# Fitting a minibinder to a rubrerythrin domain

The target is a rubrerythrin diiron-binding domain-containing protein from Oceanispirochaeta, possibly a single domain of the full protein. Its binding site spans two helical stretches, where lysines and an arginine border a patch of nonpolar side chains. A 74-residue minibinder meets this site mainly through its third and fourth helices.

Target sequence: MDIFEFSIQMEHDAEELYRTLASKTQQPGIKKIFTMLADDEVKHAKAVEVLQKKQDPSAEKGSMEEVQTIFASIKNEVVDDILSKDLLSELRRARDIEKKGKEFYQEQFSKLDTEAGRKLFKSLSRQEEYHYMTVDNLIDLVERPQWWVENAEFTPMGDDYY

Starting binder: NKEDEEFIDEIIEDVANGDDEAADYVIDLGVPRELILRIVDRAIEAIADMMDEGKGLQVNRLLDFAQALLDYLQ

Predicted structure:
Amino acid sequence: MDIFEFSIQMEHDAEELYRTLASKTQQPGIKKIFTMLADDEVKHAKAVEVLQKKQDPSAEKGSMEEVQTIFASIKNEVVDDILSKDLLSELRRARDIEKKGKEFYQEQFSKLDTEAGRKLFKSLSRQEEYHYMTVDNLIDLVERPQWWVENAEFTPMGDDYY
Amino acid sequence: NKEDEEFIDEIIEDVANGDDEAADYVIDLGVPRELILRIVDRAIEAIADMMDEGKGLQVNRLLDFAQALLDYLQ
């Protein structure tokens, strides 16, 4: 699997994760955020497909096995972590995927032969950073739901928040 | 050359603004394969810029355009 094939698979795996998260959440705003994140991953995959189709498939091979192994490990943990039980652990996995995606694009962009390809990978790295920050903000929100459940009746915050 | 650059810039702008016939126009002009590949490169650069600017609709238009040109070149 070359750099482009790996990138495209990575983006589609992220899309699938966000589609799953969207299907599991009942909060309309959060569901919309996951749907938008999933739609973004489709755009990212298509952009890399355009680049791949335009460019020679003889891309750099040496570091790809290590990245593929790391990503496969995360993907297996998602399946084994029983997606139906813990939204917070799902969000932490998504955040880690975005961090690793950012690092992948940042490490690989200088290996591309064209200015267009390098510019695209730099942009994709920034897009993964935006996704990372979005998921990180959702984690902060979710880590406060004990407060929201208890404050549905507008009681003072409990000691477990402080 | 400069005339090619201006042509490419105009095509990219038209696509971003919603011209869904731009790929057929380029194909029908019979321009060299090399110029088509340069147009695709410029579309990729524009996609990168518009992703940074949050212009998802324009990104989709440019993706469809670039894909149509590459399908033609196959």
């Amino acid at each position: 699997m070359d750099i482009f094939e790996f990138s495209i698979q990575m983006e589609h795996d992220a899309e699938e994760l966000y589609r799953t998260l969207a299907s599991k959440t009942q909060q309309p705003g959060i569901k919309k955020i996951f749907t938008m994140l999933a739609d973004d991953e489709v755009k990212h995959a298509k952009a890399v497909e355009v680049l791949q189709k335009k460019q020679d498939p003889s891309a750099e091979k040496g570091s790809m096995e290590e990245v593929q192994t790391i990503f496969a490990s995360i993907k297996n943990e998602v399946v084994d972590d029983i997606l139906s039980k813990d939204l917070l652990s799902e969000l932490r996995r998504a955040r880690d995927i975005e961090k690793k995606g950012k690092e992948f694009y940042q490490e690989q962009f200088s290996k591309l032969d064209t200015e267009a390809g390098r510019k695209l990978f730099k942009s994709l790295s920034r897009q993964e950073e935006y996704h990372y920050m979005t998921v990180d903000n959702l984690i902060d929100l979710v880590e406060r739901p004990q407060w929201w459940v208890e404050n549905a009746e507008f009681t003072p915050m409990g000691d477990d928040y402080y | 050359n400069k005339e090619d650059e201006e042509f490419i810039d105009e095509i990219i702008e038209d696509v971003a603004n919603g011209d869904d016939e731009a790929a057929d126009y380029v194909i029908d002009l019979g321009v060299p394969r090399e110029l088509i590949l340069r147009i695709v490169d410029r579309a990729i650069e524009a996609i990168a810029d518009m992703m940074d600017e949050g212009k998802g609709l324009q990104v989709n238009r440019l993706l469809d355009f670039a894909q149509a040109l590459l399908d033609y070149l196959q």

All structures and outcomes here come from computer prediction, and none from a laboratory measurement. Each mutant carries one edit and is compared with the parent sequence, meaning the best design up to that point.

## The nonpolar patch and the Lys43 edge

Problem: What does I47L do in the middle of the binder's helix 3?

Solution: It causes a large predicted loss. Ile47 only grazes the target's Ala47 and Leu120, yet with leucine the model cannot place the binder reliably. Such light contacts do not explain the result, though isoleucine's shape may matter to the binder's own packing.

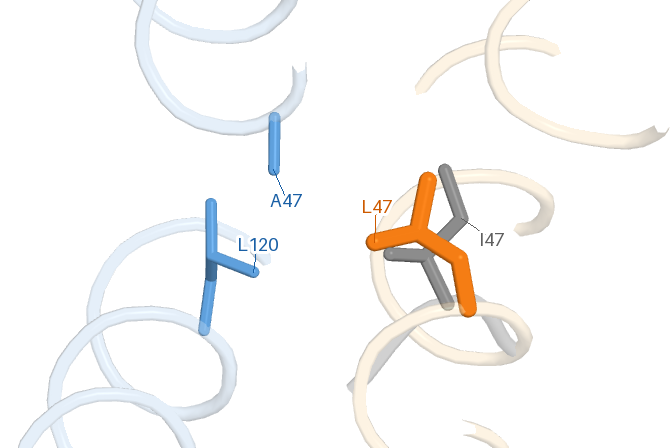
I47L laid onto the parent's pose near target Ala47 and Leu120, with the old side chain in gray, the new one in orange and target residues in blue. Each close-up shows one of several predicted models, with close polar atoms joined by dashes; a bond that most other predictions lack is treated as absent in the text.

Problem: On helix 4, how does N60D fare?

Solution: The predicted gain is large. The binder's Asn60 rests against the target's Lys43, and aspartate keeps that contact while adding a salt bridge. The two side chains are nearly the same shape, so the negative charge is the likely cause. This mutant becomes the parent sequence.

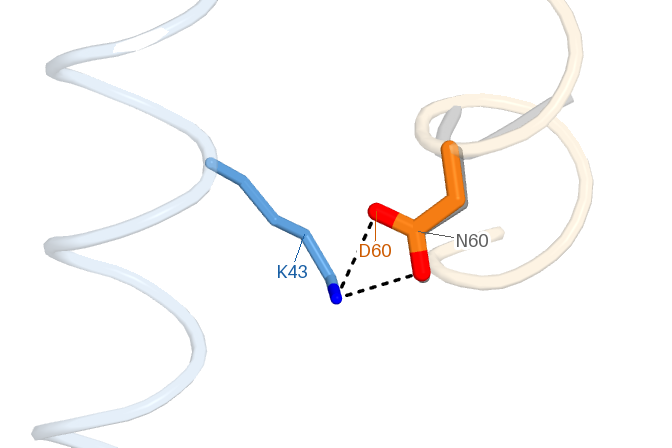
N60D beside the target's Lys43.

Problem: What happens when D60K reverses that charge?

Solution: A large predicted loss follows. Asp60 pairs with the target's Lys43, whereas Lys60 makes no lasting contact with the target. The salt bridge is gone, and the two positive side chains probably repel each other.

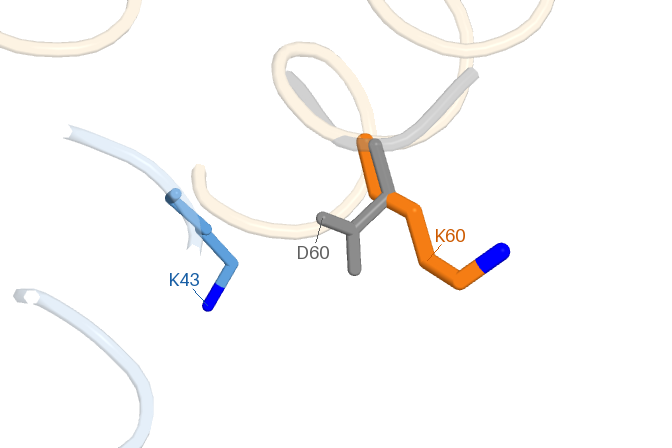
D60K and the target's Lys43.

Problem: How does a nonpolar side chain, D60V, perform here?

Solution: This is a predicted loss. Valine still leans on the target's Lys43, but it cannot form aspartate's salt bridge. Contact alone seems a poor substitute for an opposite charge, and Asp60 stays.

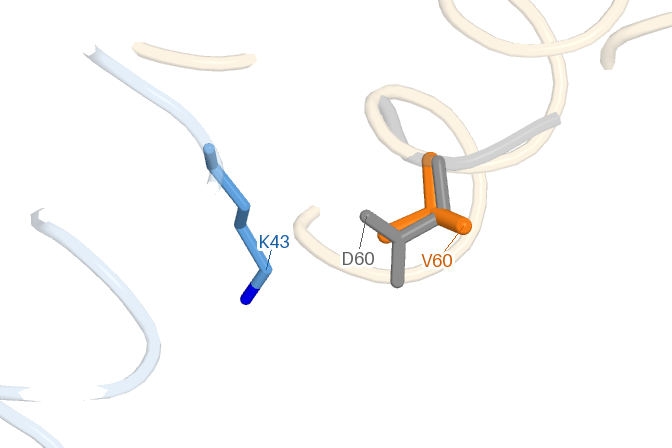
D60V next to the target's Lys43.

## Around Lys54

Problem: What comes of lengthening an acid on helix 3 with D41E?

Solution: The prediction is essentially unchanged. The binder's Asp41 touches the target's Lys54 and Ala116 and forms a salt bridge with the lysine. Glutamate gives up Ala116 but retains the bridge, which suggests that the charge pair is the more important part. The parent sequence keeps Asp41.

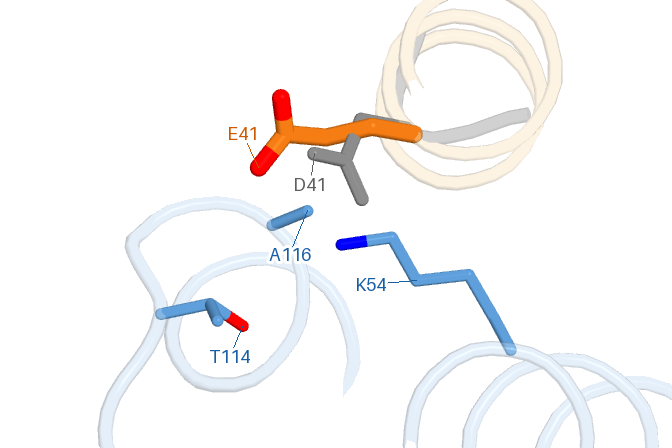
D41E among the target's Lys54, Thr114 and Ala116.

Problem: What is the effect of L70K, late in helix 4?

Solution: The mutant suffers a large predicted loss. Leu70 lies against the target's Val50, Lys53 and Lys54, and with lysine in its place no dependable binding pose emerges. Leucine can nestle against the hydrocarbon stems of those lysines, while another positive charge would plausibly be pushed away.

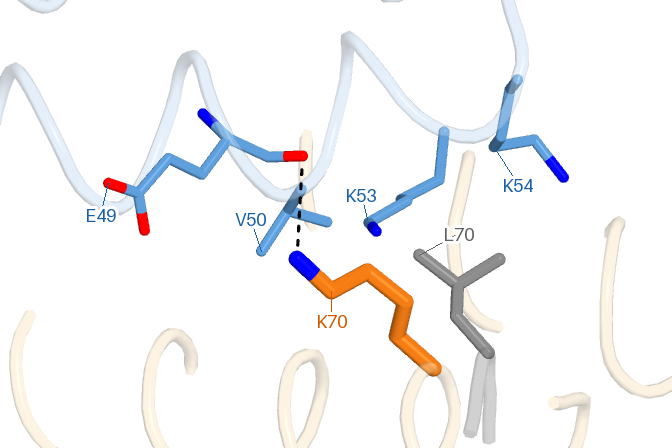
L70K with the target's Glu49, Val50, Lys53 and Lys54.

Problem: And L70F, which keeps the position nonpolar?

Solution: It also gives a large predicted loss. Phenylalanine reaches the same target residues as leucine, but the binder's Val40 loses touch with Lys54, and its Asp71 no longer pairs with Lys53. The ring may be too bulky for its neighbours to stay seated. Position 70 appears to depend on shape as well as nonpolar character.

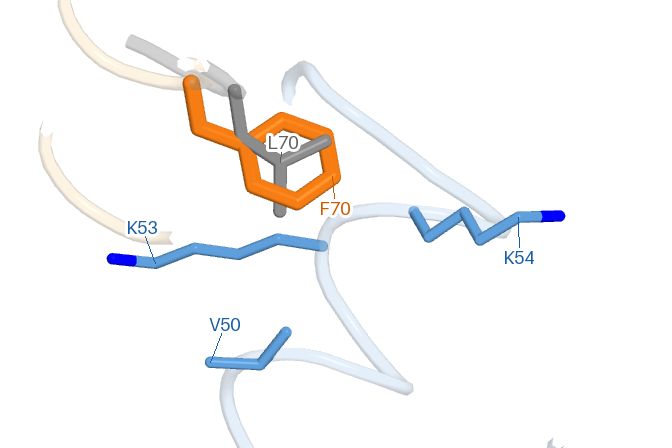
L70F against the target's Val50, Lys53 and Lys54.

Problem: What does L37V change near the start of helix 3?

Solution: The outcome is a predicted loss. The binder's Leu37 lies along the target's Lys54, which the shorter valine can only brush. Elsewhere the binder's Met51 picks up a contact with the target's His44, but that apparently does not make up for the reduced reach.

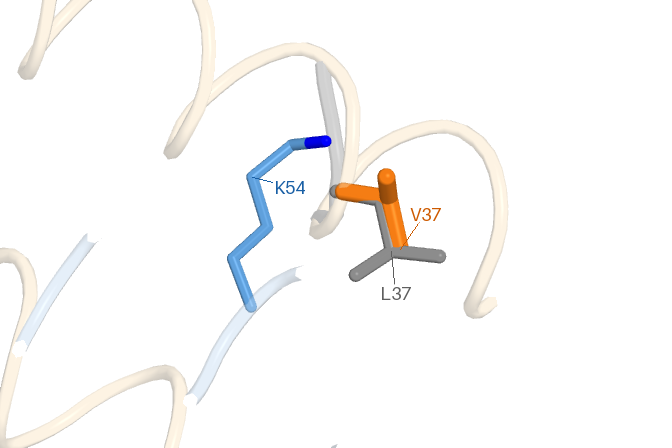
L37V near the target's Lys54.

## From Leu120 across to Lys43

Problem: How does the interface respond to A48V in helix 3?

Solution: It registers a large predicted loss. The binder's Ala48 sits against the target's Lys119 and Leu120 and forms a hydrogen bond to Ser123 through its backbone. Valine touches these residues but loses the hydrogen bond. The binder's Asp41 and Glu45 also come away from Ala116, and Glu45 from Lys119, as if the extra bulk props the helices apart.

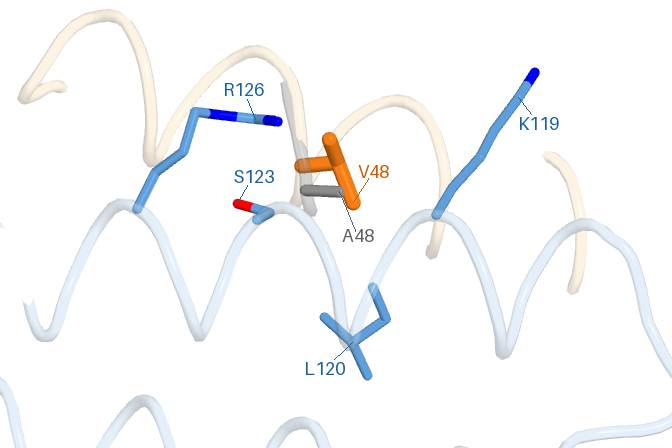
A48V facing the target's Lys119, Leu120, Ser123 and Arg126.

Problem: One helical turn further on, what does M51F do?

Solution: It earns a predicted gain. The binder's Met51 contacts the target's Leu124 and Gln127, with a backbone hydrogen bond to the latter. Phenylalanine preserves all this and also reaches Lys43, His44, Ala47 and Leu120. The ring seems to fill spare room between the two target helices. Phe51 joins Asp60 in the parent sequence.

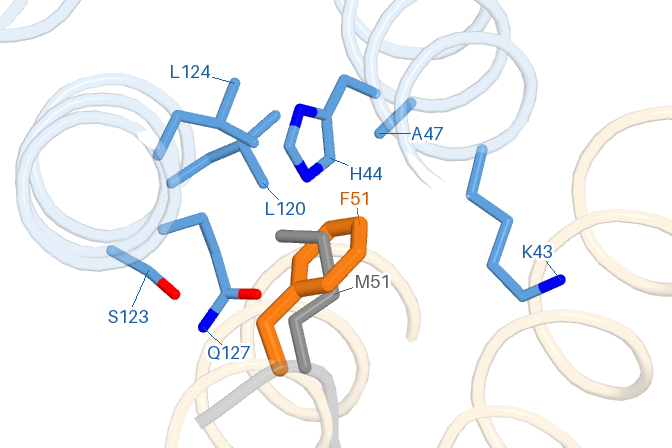
M51F amid the target's Lys43, His44, Ala47, Leu120, Leu124 and Gln127.

Problem: In this new parent sequence, how does D60T compare?

Solution: The predicted loss is large. Aspartate's salt bridge to the target's Lys43 gives way to a glancing contact from threonine. A polar hydroxyl group does not appear to replace the charge, in line with aspartate ranking above asparagine, lysine and valine here.

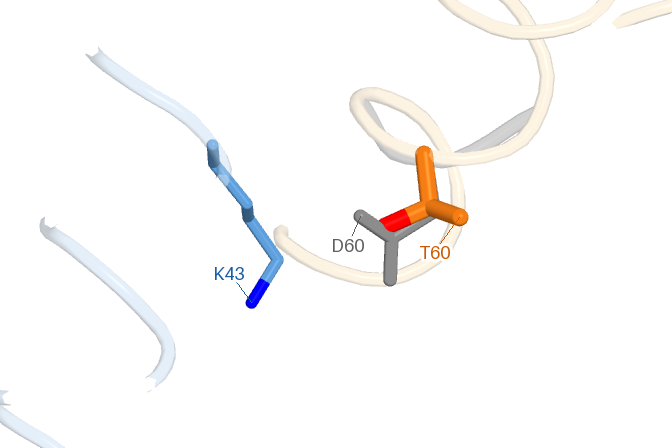
L-threonine of D60T and the target's Lys43.

## The Lys53 and Lys54 rim

Problem: What happens when L37F puts a ring on helix 3?

Solution: A large predicted loss results. Phenylalanine rests on the target's Lys54 just as leucine does, so the contacts offer no clear explanation. With both a smaller and a larger side chain faring worse, leucine may simply be the best fit of those tried.

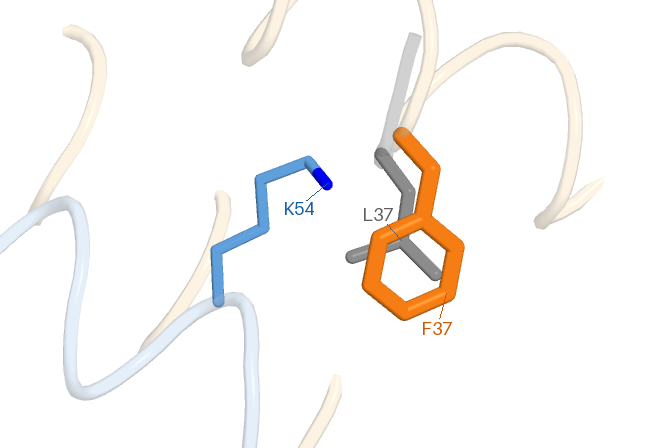
L37F alongside the target's Lys54.

Problem: What does exchanging an acid for an amide, D41N, do?

Solution: The edit brings a large predicted loss. Asn41 still touches the target's Lys54 but lacks aspartate's salt bridge and its contact with Ala116. The binder's Ile44 now meets Lys54, while Leu37 slips off it. Because glutamate also loses Ala116 with no clear penalty, the missing charge is the likelier cause.

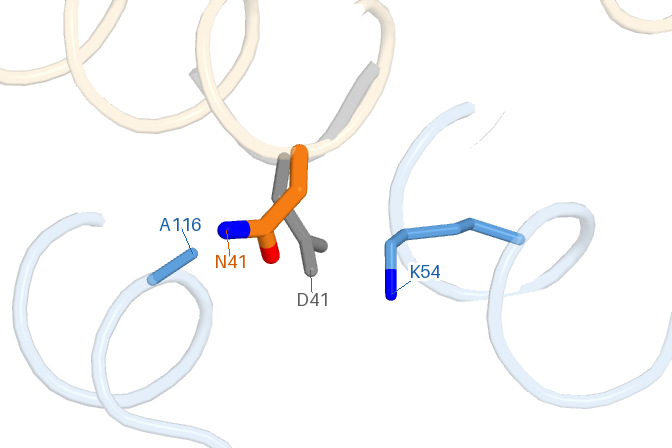
D41N with the target's Lys54 and Ala116.

Problem: On helix 4, how does Q67E turn out?

Solution: The result is a predicted gain. The binder's Gln67 only skims the target's Val50 and Lys53, whereas glutamate forms a salt bridge with Lys53. That pairing seems to outweigh the lost contact between the binder's Ala66 and Val50. The parent sequence now carries Phe51, Asp60 and Glu67.

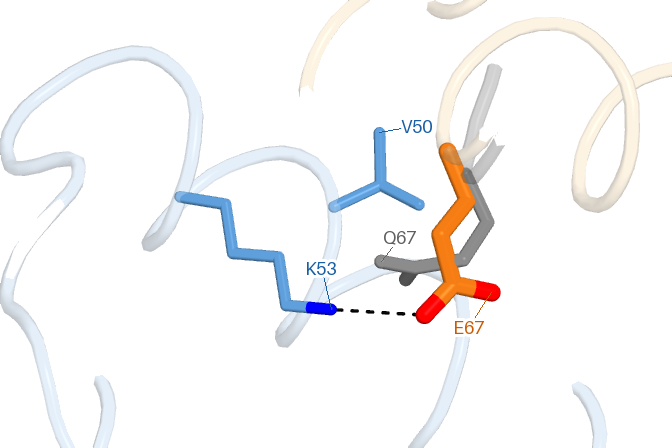
Q67E near the target's Val50 and Lys53.

## Along helix 3

Problem: What is the effect of A43M, at a binder position off the contact face?

Solution: It leads to a predicted loss. Neither alanine nor methionine makes a sustained contact with the target. In the mutant, however, the binder's Glu67 lies close to the target's Glu49, bringing like charges together. An indirect shift in the pose may be responsible, though the evidence is thin.

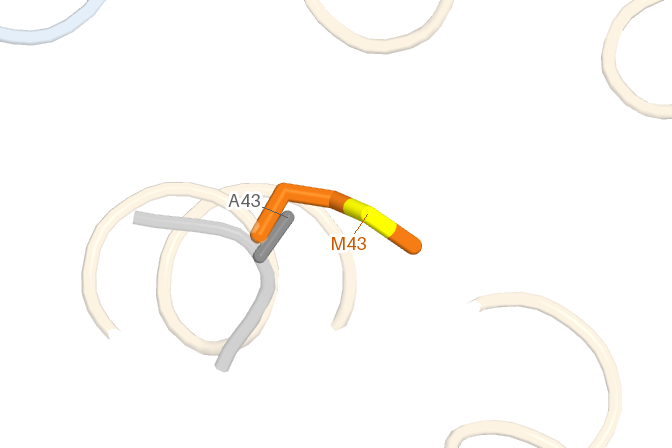
A43M, with no target residue close enough to be drawn.

Problem: How does D52Y fare toward the end of the helix?

Solution: This mutant shows a large predicted loss. The binder's Asp52 forms a hydrogen bond with the target's Ser123 and a salt bridge with Arg126. Tyrosine merely lies against the arginine, and the binder's Val59 also loses contact with Lys43. This polar corner seems better served by a compact acid than by a ring.

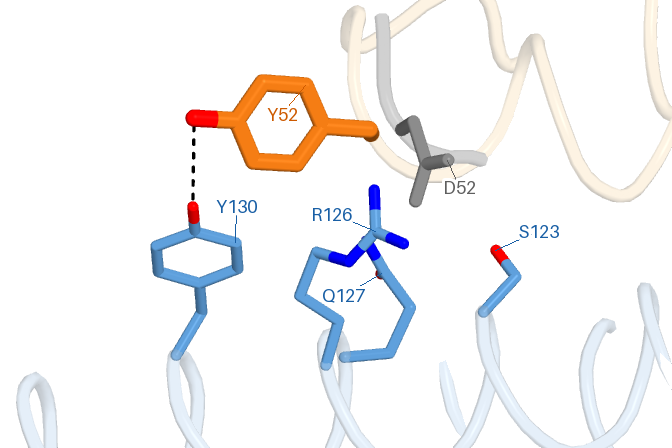
D52Y beside the target's Ser123, Arg126, Gln127 and Tyr130.

Problem: What does I44Y do at the centre of the nonpolar patch?

Solution: It produces a large predicted loss. The binder's Ile44 fits against the target's Val50, Leu51, Ala116 and Leu120. Tyrosine keeps those partners and adds hydrogen bonds to the backbone of Ala47 and Leu51, while the binder's Glu67 gains a contact with Val50.

But the binder's Leu37 parts from Lys54, Asp41 from Ala116, and Ala48 from Leu120. The larger side chain probably makes its new bonds at the cost of the whole helix's fit.

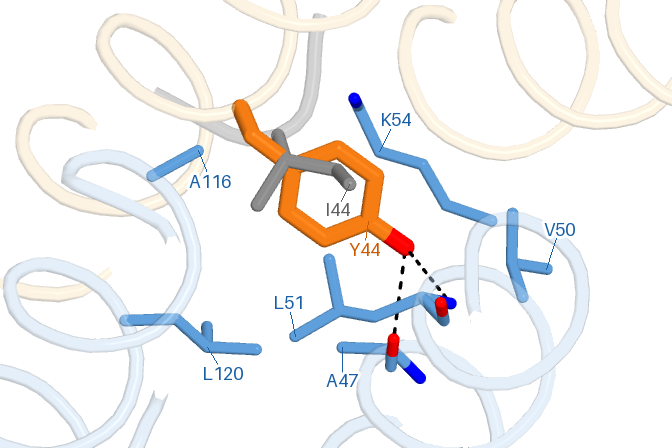
I44Y among the target's Ala47, Val50, Leu51, Lys54, Ala116 and Leu120.

Problem: What follows from D41P?

Solution: The prediction is a large loss. Proline touches the target's Lys54 but gives up aspartate's salt bridge and the Ala116 contact. The binder's Ala66 regains Val50, while its Glu67 ends up near the like-charged Glu49 of the target. As with asparagine, the missing charge is a likely cause, and proline may also distort the helix because it lacks a backbone amide hydrogen.

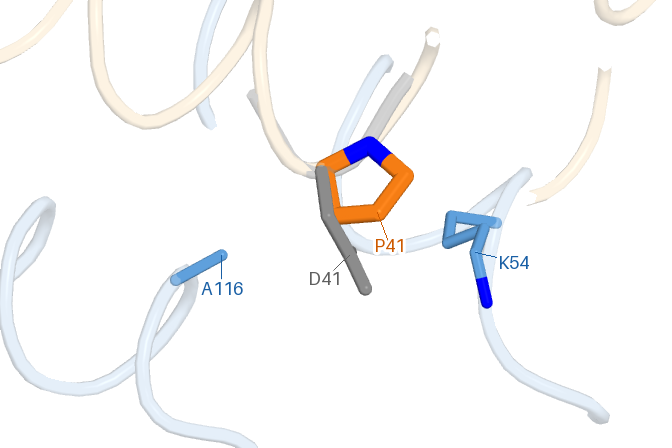
D41P next to the target's Lys54 and Ala116.

## What this target wants

The best design combines N60D, M51F and Q67E. It shows a large predicted gain over the starting binder, and its interface is modelled with confidence.

Final binder: NKEDEEFIDEIIEDVANGDDEAADYVIDLGVPRELILRIVDRAIEAIADMFDEGKGLQVDRLLDFAEALLDYLQ

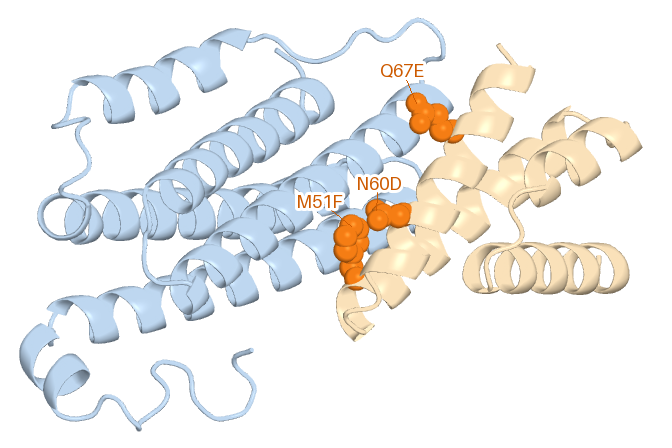
The whole final complex, with the target in pale blue, the binder in pale orange and side chains that differ from the start as orange spheres.

The predictions favor acidic side chains opposite the target's positive rim. On the binder, that means Asp60 for Lys43, Glu67 for Lys53, aspartate or glutamate at position 41 for Lys54, and Asp52 for Arg126 and Ser123. The binder's Asp49 also pairs with the target's Lys119, though no mutant tests it.

Between those charges, they favor nonpolar side chains sized to each spot. The binder's Ile44 covers the central patch, Leu37 and Leu70 lie along the lysine stems, and small Ala48 lets helix 3 sit close. Position 51 is the one place tried where an aromatic ring helps, with phenylalanine spanning both target helices. Ile47 and Ala43 are also preferred to their tested replacements, despite little or no direct contact.

The edits to avoid, by these predictions, are removing the negative charge at binder positions 41, 52 or 60, placing lysine at 60 or 70, shortening Leu37, and adding bulk at 37, 44, 48 or 70.